# Nanobody design against a Spartinivicinus DUF393 protein

The target is a DUF393 domain-containing protein from Spartinivicinus.

Target sequence: MDKIIIYYDAVCPSCQRDQQWFNHVIDKNKIEWCDINENKEALLKAGINPKEALTSLHIQLADGAIVNDIDAYIALLKLSPWLRVIAWVMNFKMIKHYLHIIYQKSVHERLKKSNRLP

Starting nanobody, numbered sequentially along its chain: QVQLVESGGGLVQAGDSLRLSCAASGRTSSIKAMAWFRQAPGKEREFVAAIRLLNLMKYYADSVRGRFTISKDNAKNTVNLRMNSLKSEDTAIYYCAAIESSDPDEIKRVDAMNYWGQGTQVTVSS

This is the structural model for those sequences.
């Protein structure tokens, strides 16, 4: 069975907390974590710019499609029956746009503070 | 039928680097991933690193993470293991293995491998 591949920054503490939370609420058999710091070739093969992988969450769905940013979070939340309602709300255009802005500001501040920009 | 041939083993001092290669021949189209395992004297064979051949996704044992790098030569059915900052604990026979399954849980398991090489000795002196 092909799993959803989640491309994450394994050295980022907030990303590690997100990973732990997702592992707790989503069936671990449906997902696989891929550290972007160790897998530049795999990122390029999937068509993902390694620098963009630092600024937003990227996932590869079982069918091979790449989804990022808020859409990636929505797709992951849909894997839980309890959290699918939240994913449906997040998928509204105006709500998604607002979440995108907040998410990008948060990511930018984390990378700036850690001095880990590519 | 697939044949795996390892090369590059030898004697080195702690802190040195070494590169192992594994060449696959035969009906290699059925292989989904290639891996390195090692067996130290008196211990069971353990996972070291693996790479999926199609998407190039890499897997490492915690004991070697950051020191070893697995890669695939795109022009050949050859997988390389670059071993940096070698320690005496890395002394073992290193085996190349191949698996026809794409299941990430099976790629790290000794009993899931379909093909094995003969092994190459790596000895790290202090």
């Amino acid at each position: 069975m092909d799993k959803i591949i989640i491309y994450y920054d394994a050295v980022c503490p907030s990303c590690q907390r997100d990973q732990q939370w997702f592992n707790h609420v989503i069936d671990k058999n449906k997902i696989e974590w891929c550290d972007i710091n160790e897998n530049k070739e795999a990122l390029l093969k999937a068509g993902i710019n390694p620098k963009e992988a630092l600024t937003s969450l990227h996932i590869q769905l079982a069918d091979g499609a790449i989804v990022n940013d808020i859409d990636a979070y929505i797709a992951l939340l849909k894997l839980s029956p309890w959290l699918r309602v939240i994913a449906w709300v997040m998928n509204f255009k105006m709500i998604k746009h607002y979440l995108h802005i907040i998410y990008q500001k948060s990511v930018h501040e984390r990378l700036k503070k850690s001095n880990r920009l590519p | 039928q697939v044949q795996l041939v390892e090369s590059g083993g030898g004697l080195v001092q702690a802190g040195d680097s070494l590169r192992l290669s594994c060449a696959a021949s035969g009906r290699t189209s059925s292989i989904k991933a290639m891996a390195w395992f090692r067996q130290a004297p008196g211990k069971e064979r353990e996972f070291v690193a693996a790479i999926r051949l199609l998407n190039l996704m890499k897997y490492y044992a915690d004991s070697v993470r950051g020191r070893f790098t697995i890669s695939k030569d795109n022009a050949k059915n050859t997988v390389n293991l670059r071993m940096n900052s070698l320690k005496s604990e890395d002394t073992a026979i290193y085996y190349c293995a191949a698996i026809e399954s794409s299941d990430p849980d099976e790629i790290k398991r000794v009993d899931a491998m379909n093909y094995w090489g003969q092994g190459t000795q790596v000895t790290v002196s202090s």

Every structure and binding outcome here is a computer prediction, not a measurement.

## Candidate 1

The binder takes arginine in place of Leu54 and leucine in place of Tyr59, both in CDR2. Leu54 grazes target Lys45, and Tyr59 hydrogen-bonds to target Glu32. What is the predicted effect on binding?

Negative. No reliable pose emerges. Leucine cannot make that hydrogen bond, and arginine may repel Lys45, so either could be responsible.

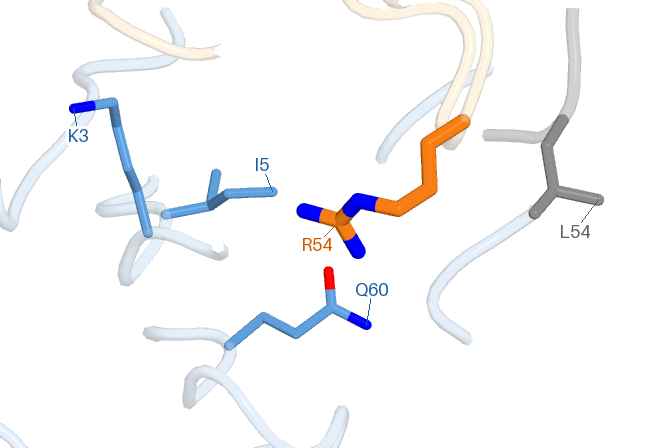
Arginine in place of Leu54, with the old side chain gray, the new one orange, and target Lys3, Ile5 and Gln60 blue. Throughout, dashed lines are the polar contacts of just the one model drawn; the discussion ignores those that don't recur across predictions.

## Candidate 2

In the binder's CDR3, arginine replaces Ser102, which has no steady contact, and tyrosine replaces Pro104, which rests against target Lys3 and Glu32. Does this enhance predicted binding?

No, it reduces it, and the placement becomes uncertain. Positive charge near Lys3 or extra bulk at 104 may interfere.

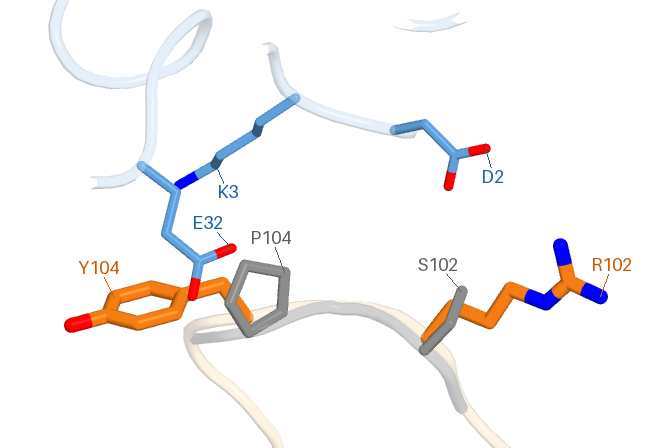
Arginine in place of Ser102 and tyrosine in place of Pro104, overlaid on the earlier pose with target Asp2, Lys3 and Glu32.

## Candidate 3

The binder takes lysine in place of Arg52, aspartate in place of Asn55, leucine in place of Tyr59 and serine in place of Asp105. On the target, Arg52 and Tyr59 bond to Glu32, Asn55 brushes Ile5, Ala42 and Lys45, and Asp105 pairs with Lys3. Is this predicted to at least match the parent sequence?

No, it falls short, with no dependable pose. Disturbing three polar links together is a plausible cause.

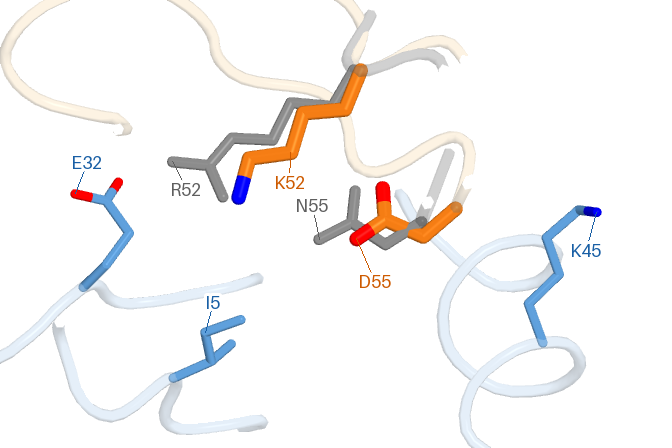
Lysine in place of Arg52 and aspartate in place of Asn55, with target Ile5, Glu32 and Lys45.

## Candidate 4

Valine goes in place of binder Lys58, which forms a salt bridge with target Glu41 and a backbone hydrogen bond to Asn39. Does the modelled complex tighten or loosen?

It tightens, and Val58 is carried forward. The backbone bond survives while the salt bridge disappears. An exposed ion pair may be worth little, and β-branched valine may steady the backbone.

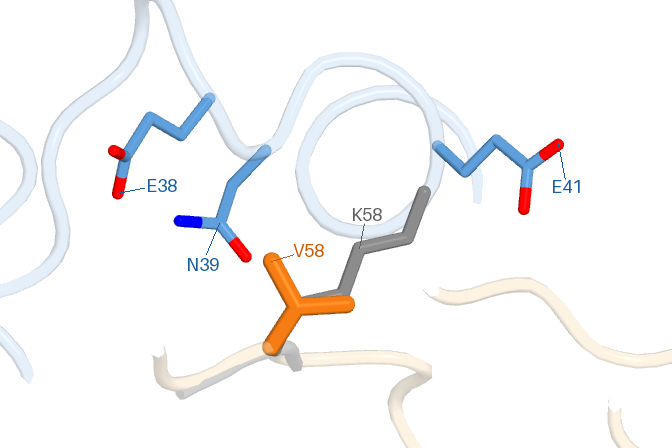
Valine in place of Lys58, with target Glu38, Asn39 and Glu41.

## Candidate 5

The binder takes tyrosine in place of Asn55, which lightly touches target Ile5, Ala42 and Lys45, and valine in place of Ser102, which lacks a steady partner. What is the predicted effect?

Strongly negative, with no trustworthy pose. A large ring may not fit at 55, though valine could also contribute.

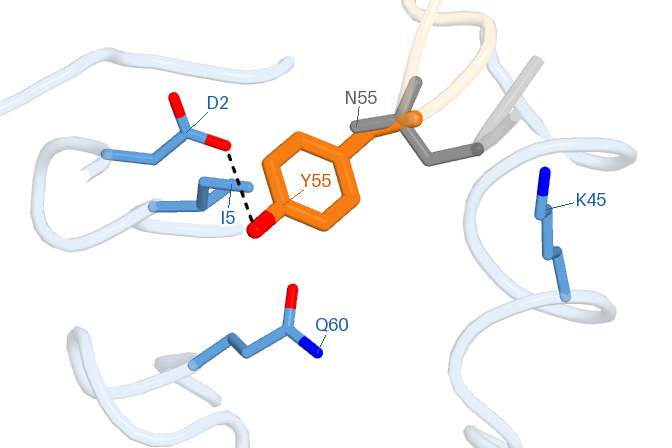
Tyrosine in place of Asn55, with target Asp2, Ile5, Lys45 and Gln60.

## Candidate 6

Does tryptophan in place of binder Leu54, which only skims target Lys45, enhance predicted binding?

No, binding is essentially unaltered, and leucine stays. Tryptophan also just skims Lys45, suggesting room for a ring but little for it to grip.

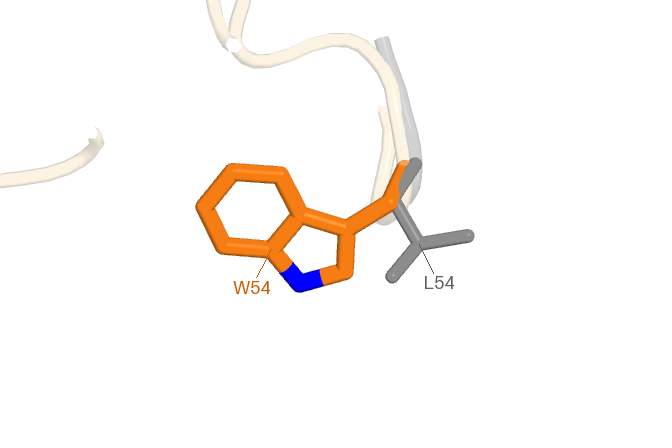
Tryptophan in place of Leu54, with no target residue close enough to draw.

## Candidate 7

Binder Ser29, in CDR1, has no steady target contact. With phenylalanine in its place, is the design expected to be at least as good as the parent sequence?

Yes, it roughly matches it, but is not adopted. The ring finds no partner either, so this position probably lies outside the interface.

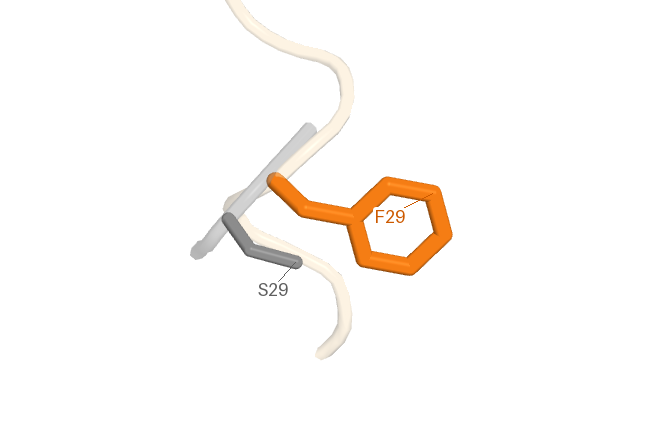
Phenylalanine in place of Ser29, with no target residue within drawing range.

## Candidate 8

Arginines replace binder Leu56, which lies against target Glu41, and Pro104, which meets Lys3 and Glu32. Does the modelled complex tighten or loosen?

It loosens greatly, and no clear pose remains. Although glutamates offer partners, target Lys45 and Lys3 are also nearby and may repel these long, positive side chains.

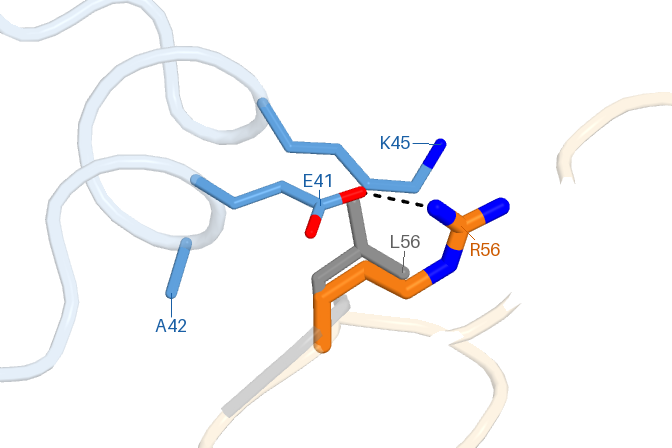
Arginine in place of Leu56, with target Glu41, Ala42 and Lys45.

## Candidate 9

The binder takes glycine in place of Arg52, Ser102 and Asp105, and arginine in place of Leu56. Arg52 and Asp105 form salt bridges with target Glu32 and Lys3, Leu56 contacts Glu41, and Ser102 has no regular partner. What is the predicted effect?

Strongly negative, with the pose unresolved. Glycine cannot make either bridge and may leave the loops too flexible, while Arg56 remains another suspect.

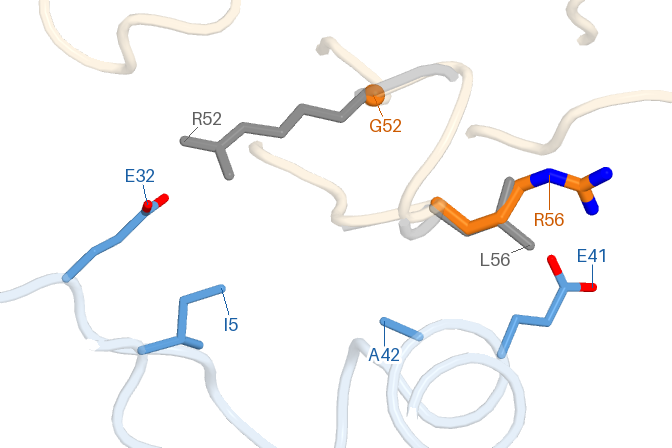
Glycine in place of Arg52 and arginine in place of Leu56, overlaid on the earlier pose with target Ile5, Glu32, Glu41 and Ala42.

## Candidate 10

Serine replaces binder Arg52, the salt-bridge partner of target Glu32, and tryptophan replaces Asp103, which grazes target Lys3. Does this enhance predicted binding?

No, it sharply reduces it, leaving no credible pose. Both replacements remove a charge complementary to the target, and either loss could matter.

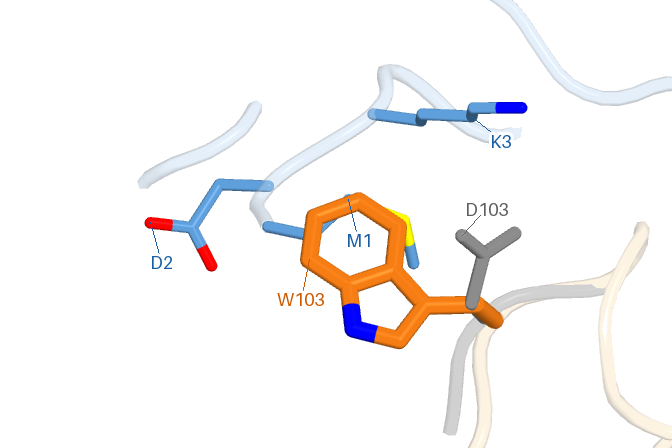
Tryptophan in place of Asp103, overlaid on the earlier pose with target Met1, Asp2 and Lys3.

## Candidate 11

The binder takes tryptophan in place of Tyr59, which presses on and hydrogen-bonds to target Glu32, and alanine in place of Pro104, which contacts Lys3 and Glu32. Is this predicted to at least equal the parent sequence?

Yes, it surpasses it, and both replacements are kept. Each new residue touches Glu32 only lightly, so the contacts do not explain the gain. Tyrosine's hydrogen bond appears dispensable.

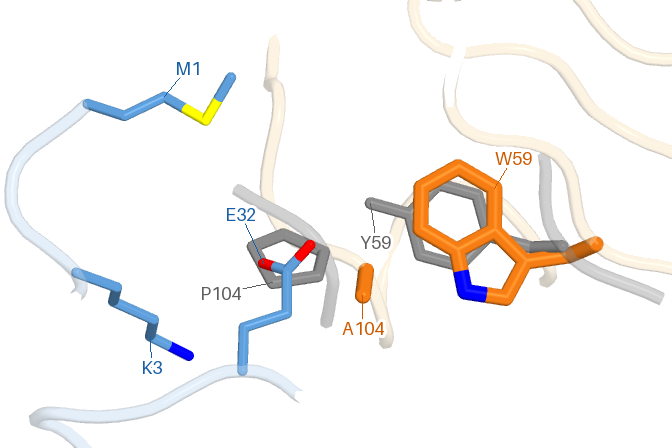
Tryptophan in place of Tyr59 and alanine in place of Pro104, with target Met1, Lys3 and Glu32.

## Candidate 12

Tyrosine replaces binder Arg52, which pairs with target Glu32, and valine replaces Leu56, now lying against Glu41 and Lys45. Does the modelled complex tighten or loosen?

It loosens greatly. Tyr52 rests on target Met1, and Val56 on Glu41 and Ala42. Binder Leu54 gains a backbone hydrogen bond to Lys45, and Trp59 settles against Glu32 while Met57 leaves it. These gains probably cannot offset the lost salt bridge, though valine may share the blame.

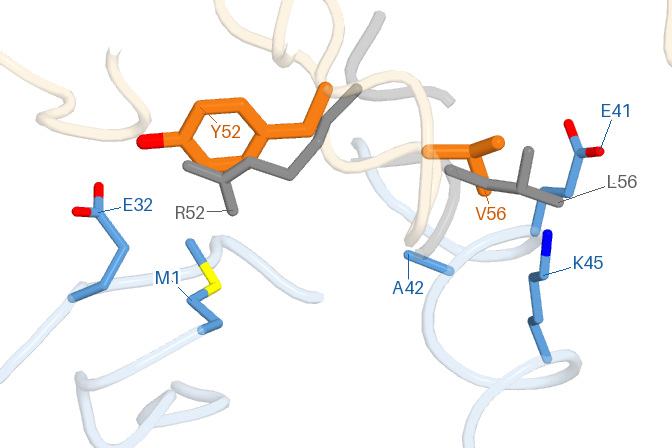
Tyrosine in place of Arg52 and valine in place of Leu56, with target Met1, Glu32, Glu41, Ala42 and Lys45.

## Candidate 13

What is the predicted effect of lysine in place of binder Val58, whose backbone hydrogen-bonds to target Asn39?

Negative. The backbone bond persists and the salt bridge with Glu41 returns, yet valine again does better. The bridge may not repay the cost of desolvating and immobilizing lysine.

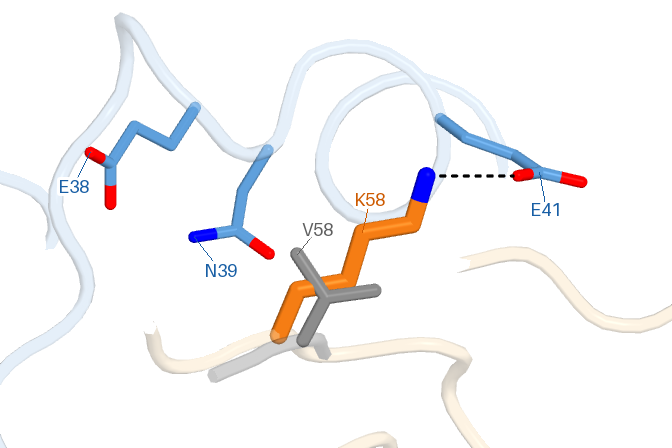
Lysine in place of Val58, with target Glu38, Asn39 and Glu41.

## Candidate 14

Does phenylalanine in place of binder Leu54, with its faint contact to target Lys45, enhance predicted binding?

No, binding is about the same, and the parent sequence stands. The contact stays faint, so this ring too seems merely tolerated.

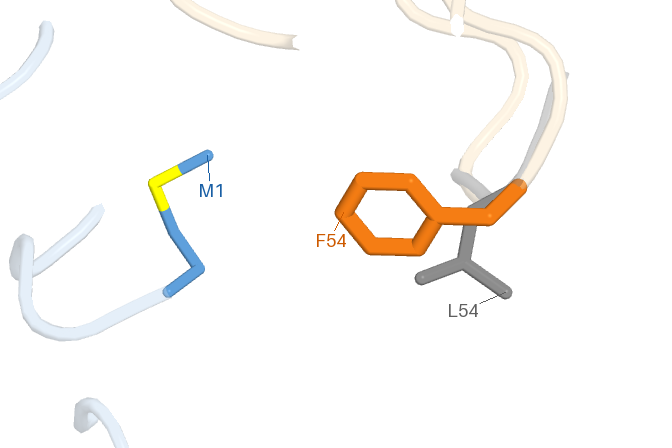
Phenylalanine in place of Leu54, with target Met1.

## Candidate 15

The binder takes tryptophan in place of Leu54, which brushes target Lys45, and glutamate in place of Leu56, which lies against Glu41 and Lys45. Is this expected to at least match the parent sequence?

No, it falls short. Trp54 makes a backbone hydrogen bond to Lys45, and Glu56 packs and pairs with that lysine. However, Glu56 sits near the like-charged Glu41, binder Lys72 approaches Lys45, and binder Met57 loses target Ile5. Since Trp54 alone was neutral earlier, glutamate is the likelier cause.

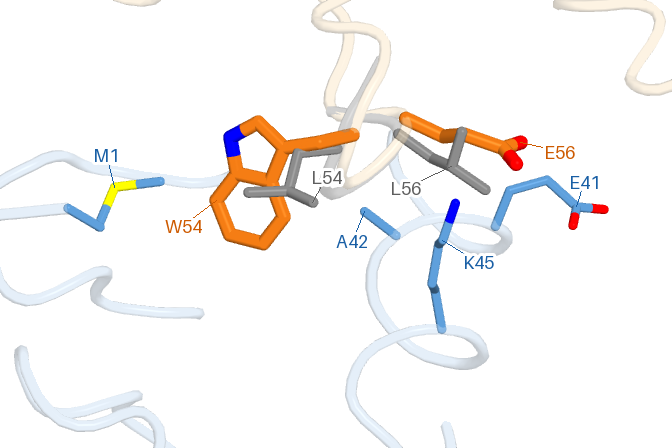
Tryptophan in place of Leu54 and glutamate in place of Leu56, with target Met1, Glu41, Ala42 and Lys45.

## Candidate 16

Aspartate replaces binder Asn55, which grazes target Ile5, Ala42 and Lys45, and isoleucine replaces Met57, which covers Ile5, Glu32 and Cys34. Does the modelled complex tighten or loosen?

It tightens, and both are carried forward. Asp55 keeps the same light contacts, while Ile57 covers just Ile5 and Cys34. Isoleucine may suit this nonpolar strand surface, but neither replacement is tested alone.

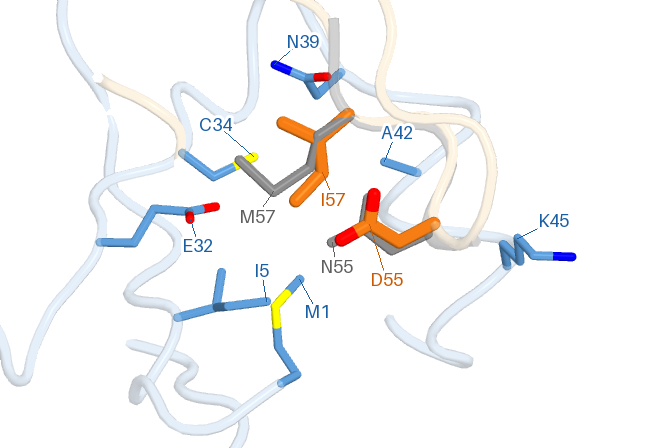
Aspartate in place of Asn55 and isoleucine in place of Met57, with target residues including Ile5, Glu32, Cys34 and Lys45.

## Candidate 17

The binder takes phenylalanine in place of both Ser29 and Leu54, asparagine in place of Asp55, and aspartate in place of Ser102. Neither serine has a steady contact, Leu54 skims target Lys45, and Asp55 brushes Ile5, Ala42 and Lys45. What is the predicted effect?

Positive, and all four are kept. Phe54 now lies against target Met1, which Asp102 touches lightly. Phe29 still has no partner, and Asn55 retains the light contacts. Each phenylalanine was neutral alone in an earlier parent sequence, so the gain may come from the other replacements or the combination.

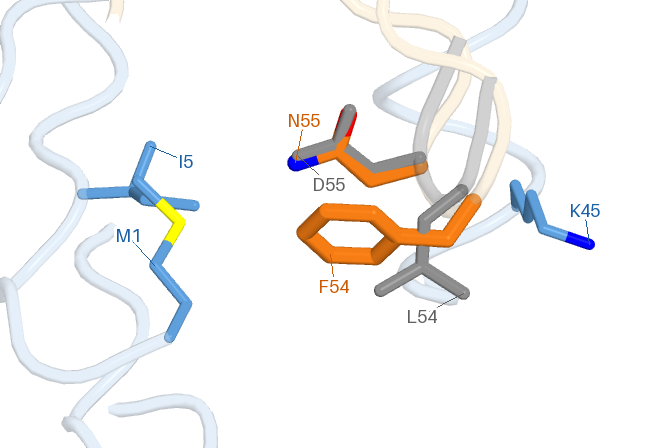
Phenylalanine in place of Leu54 and asparagine in place of Asp55, with target Met1, Ile5 and Lys45.

## What the predictions favor

Candidate 17 is the best design, predicted to bind far better than the starting nanobody, with a confidently modelled interface.

Final sequence: QVQLVESGGGLVQAGDSLRLSCAASGRTFSIKAMAWFRQAPGKEREFVAAIRLFNLIVWYADSVRGRFTISKDNAKNTVNLRMNSLKSEDTAIYYCAAIESDDADEIKRVDAMNYWGQGTQVTVSS

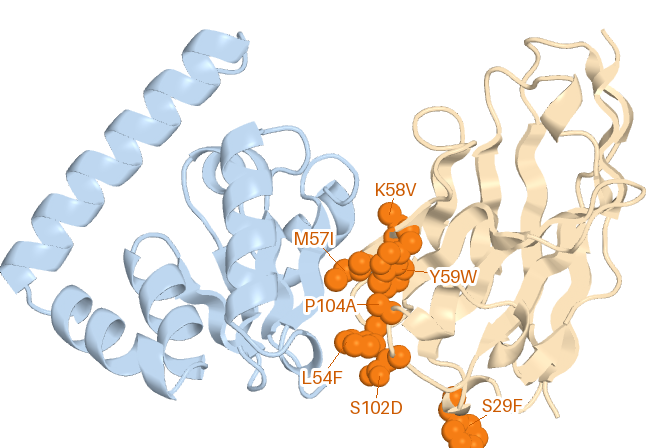
The final complex, with the target pale blue, the binder pale orange, and side chains that differ from the start as orange spheres.

The predictions favor an interface led by CDR2. Binder Arg52 pairs with target Glu32, and every candidate replacing it fares worse, though always with other replacements present. Nonpolar side chains surround it: Phe54 on target Met1, Leu56 along Glu41 and Lys45, and Ile57 on Ile5 and Cys34. At 58, where the backbone bonds to target Asn39, valine beats lysine, the best-isolated preference.

Framework Tyr60 and Arg65 engage target Glu38 throughout from start to final design, although neither is varied. In CDR3, the final model has Asp103 paired with target Lys3 and a small Ala104 against Glu32.

Less certainly, since these appear only in combinations, the predictions disfavor either charge at 56, leucine at 59, arginine at 54 or 102, and bulky residues at 55, 103 or 104. An added salt bridge does not by itself improve predicted binding.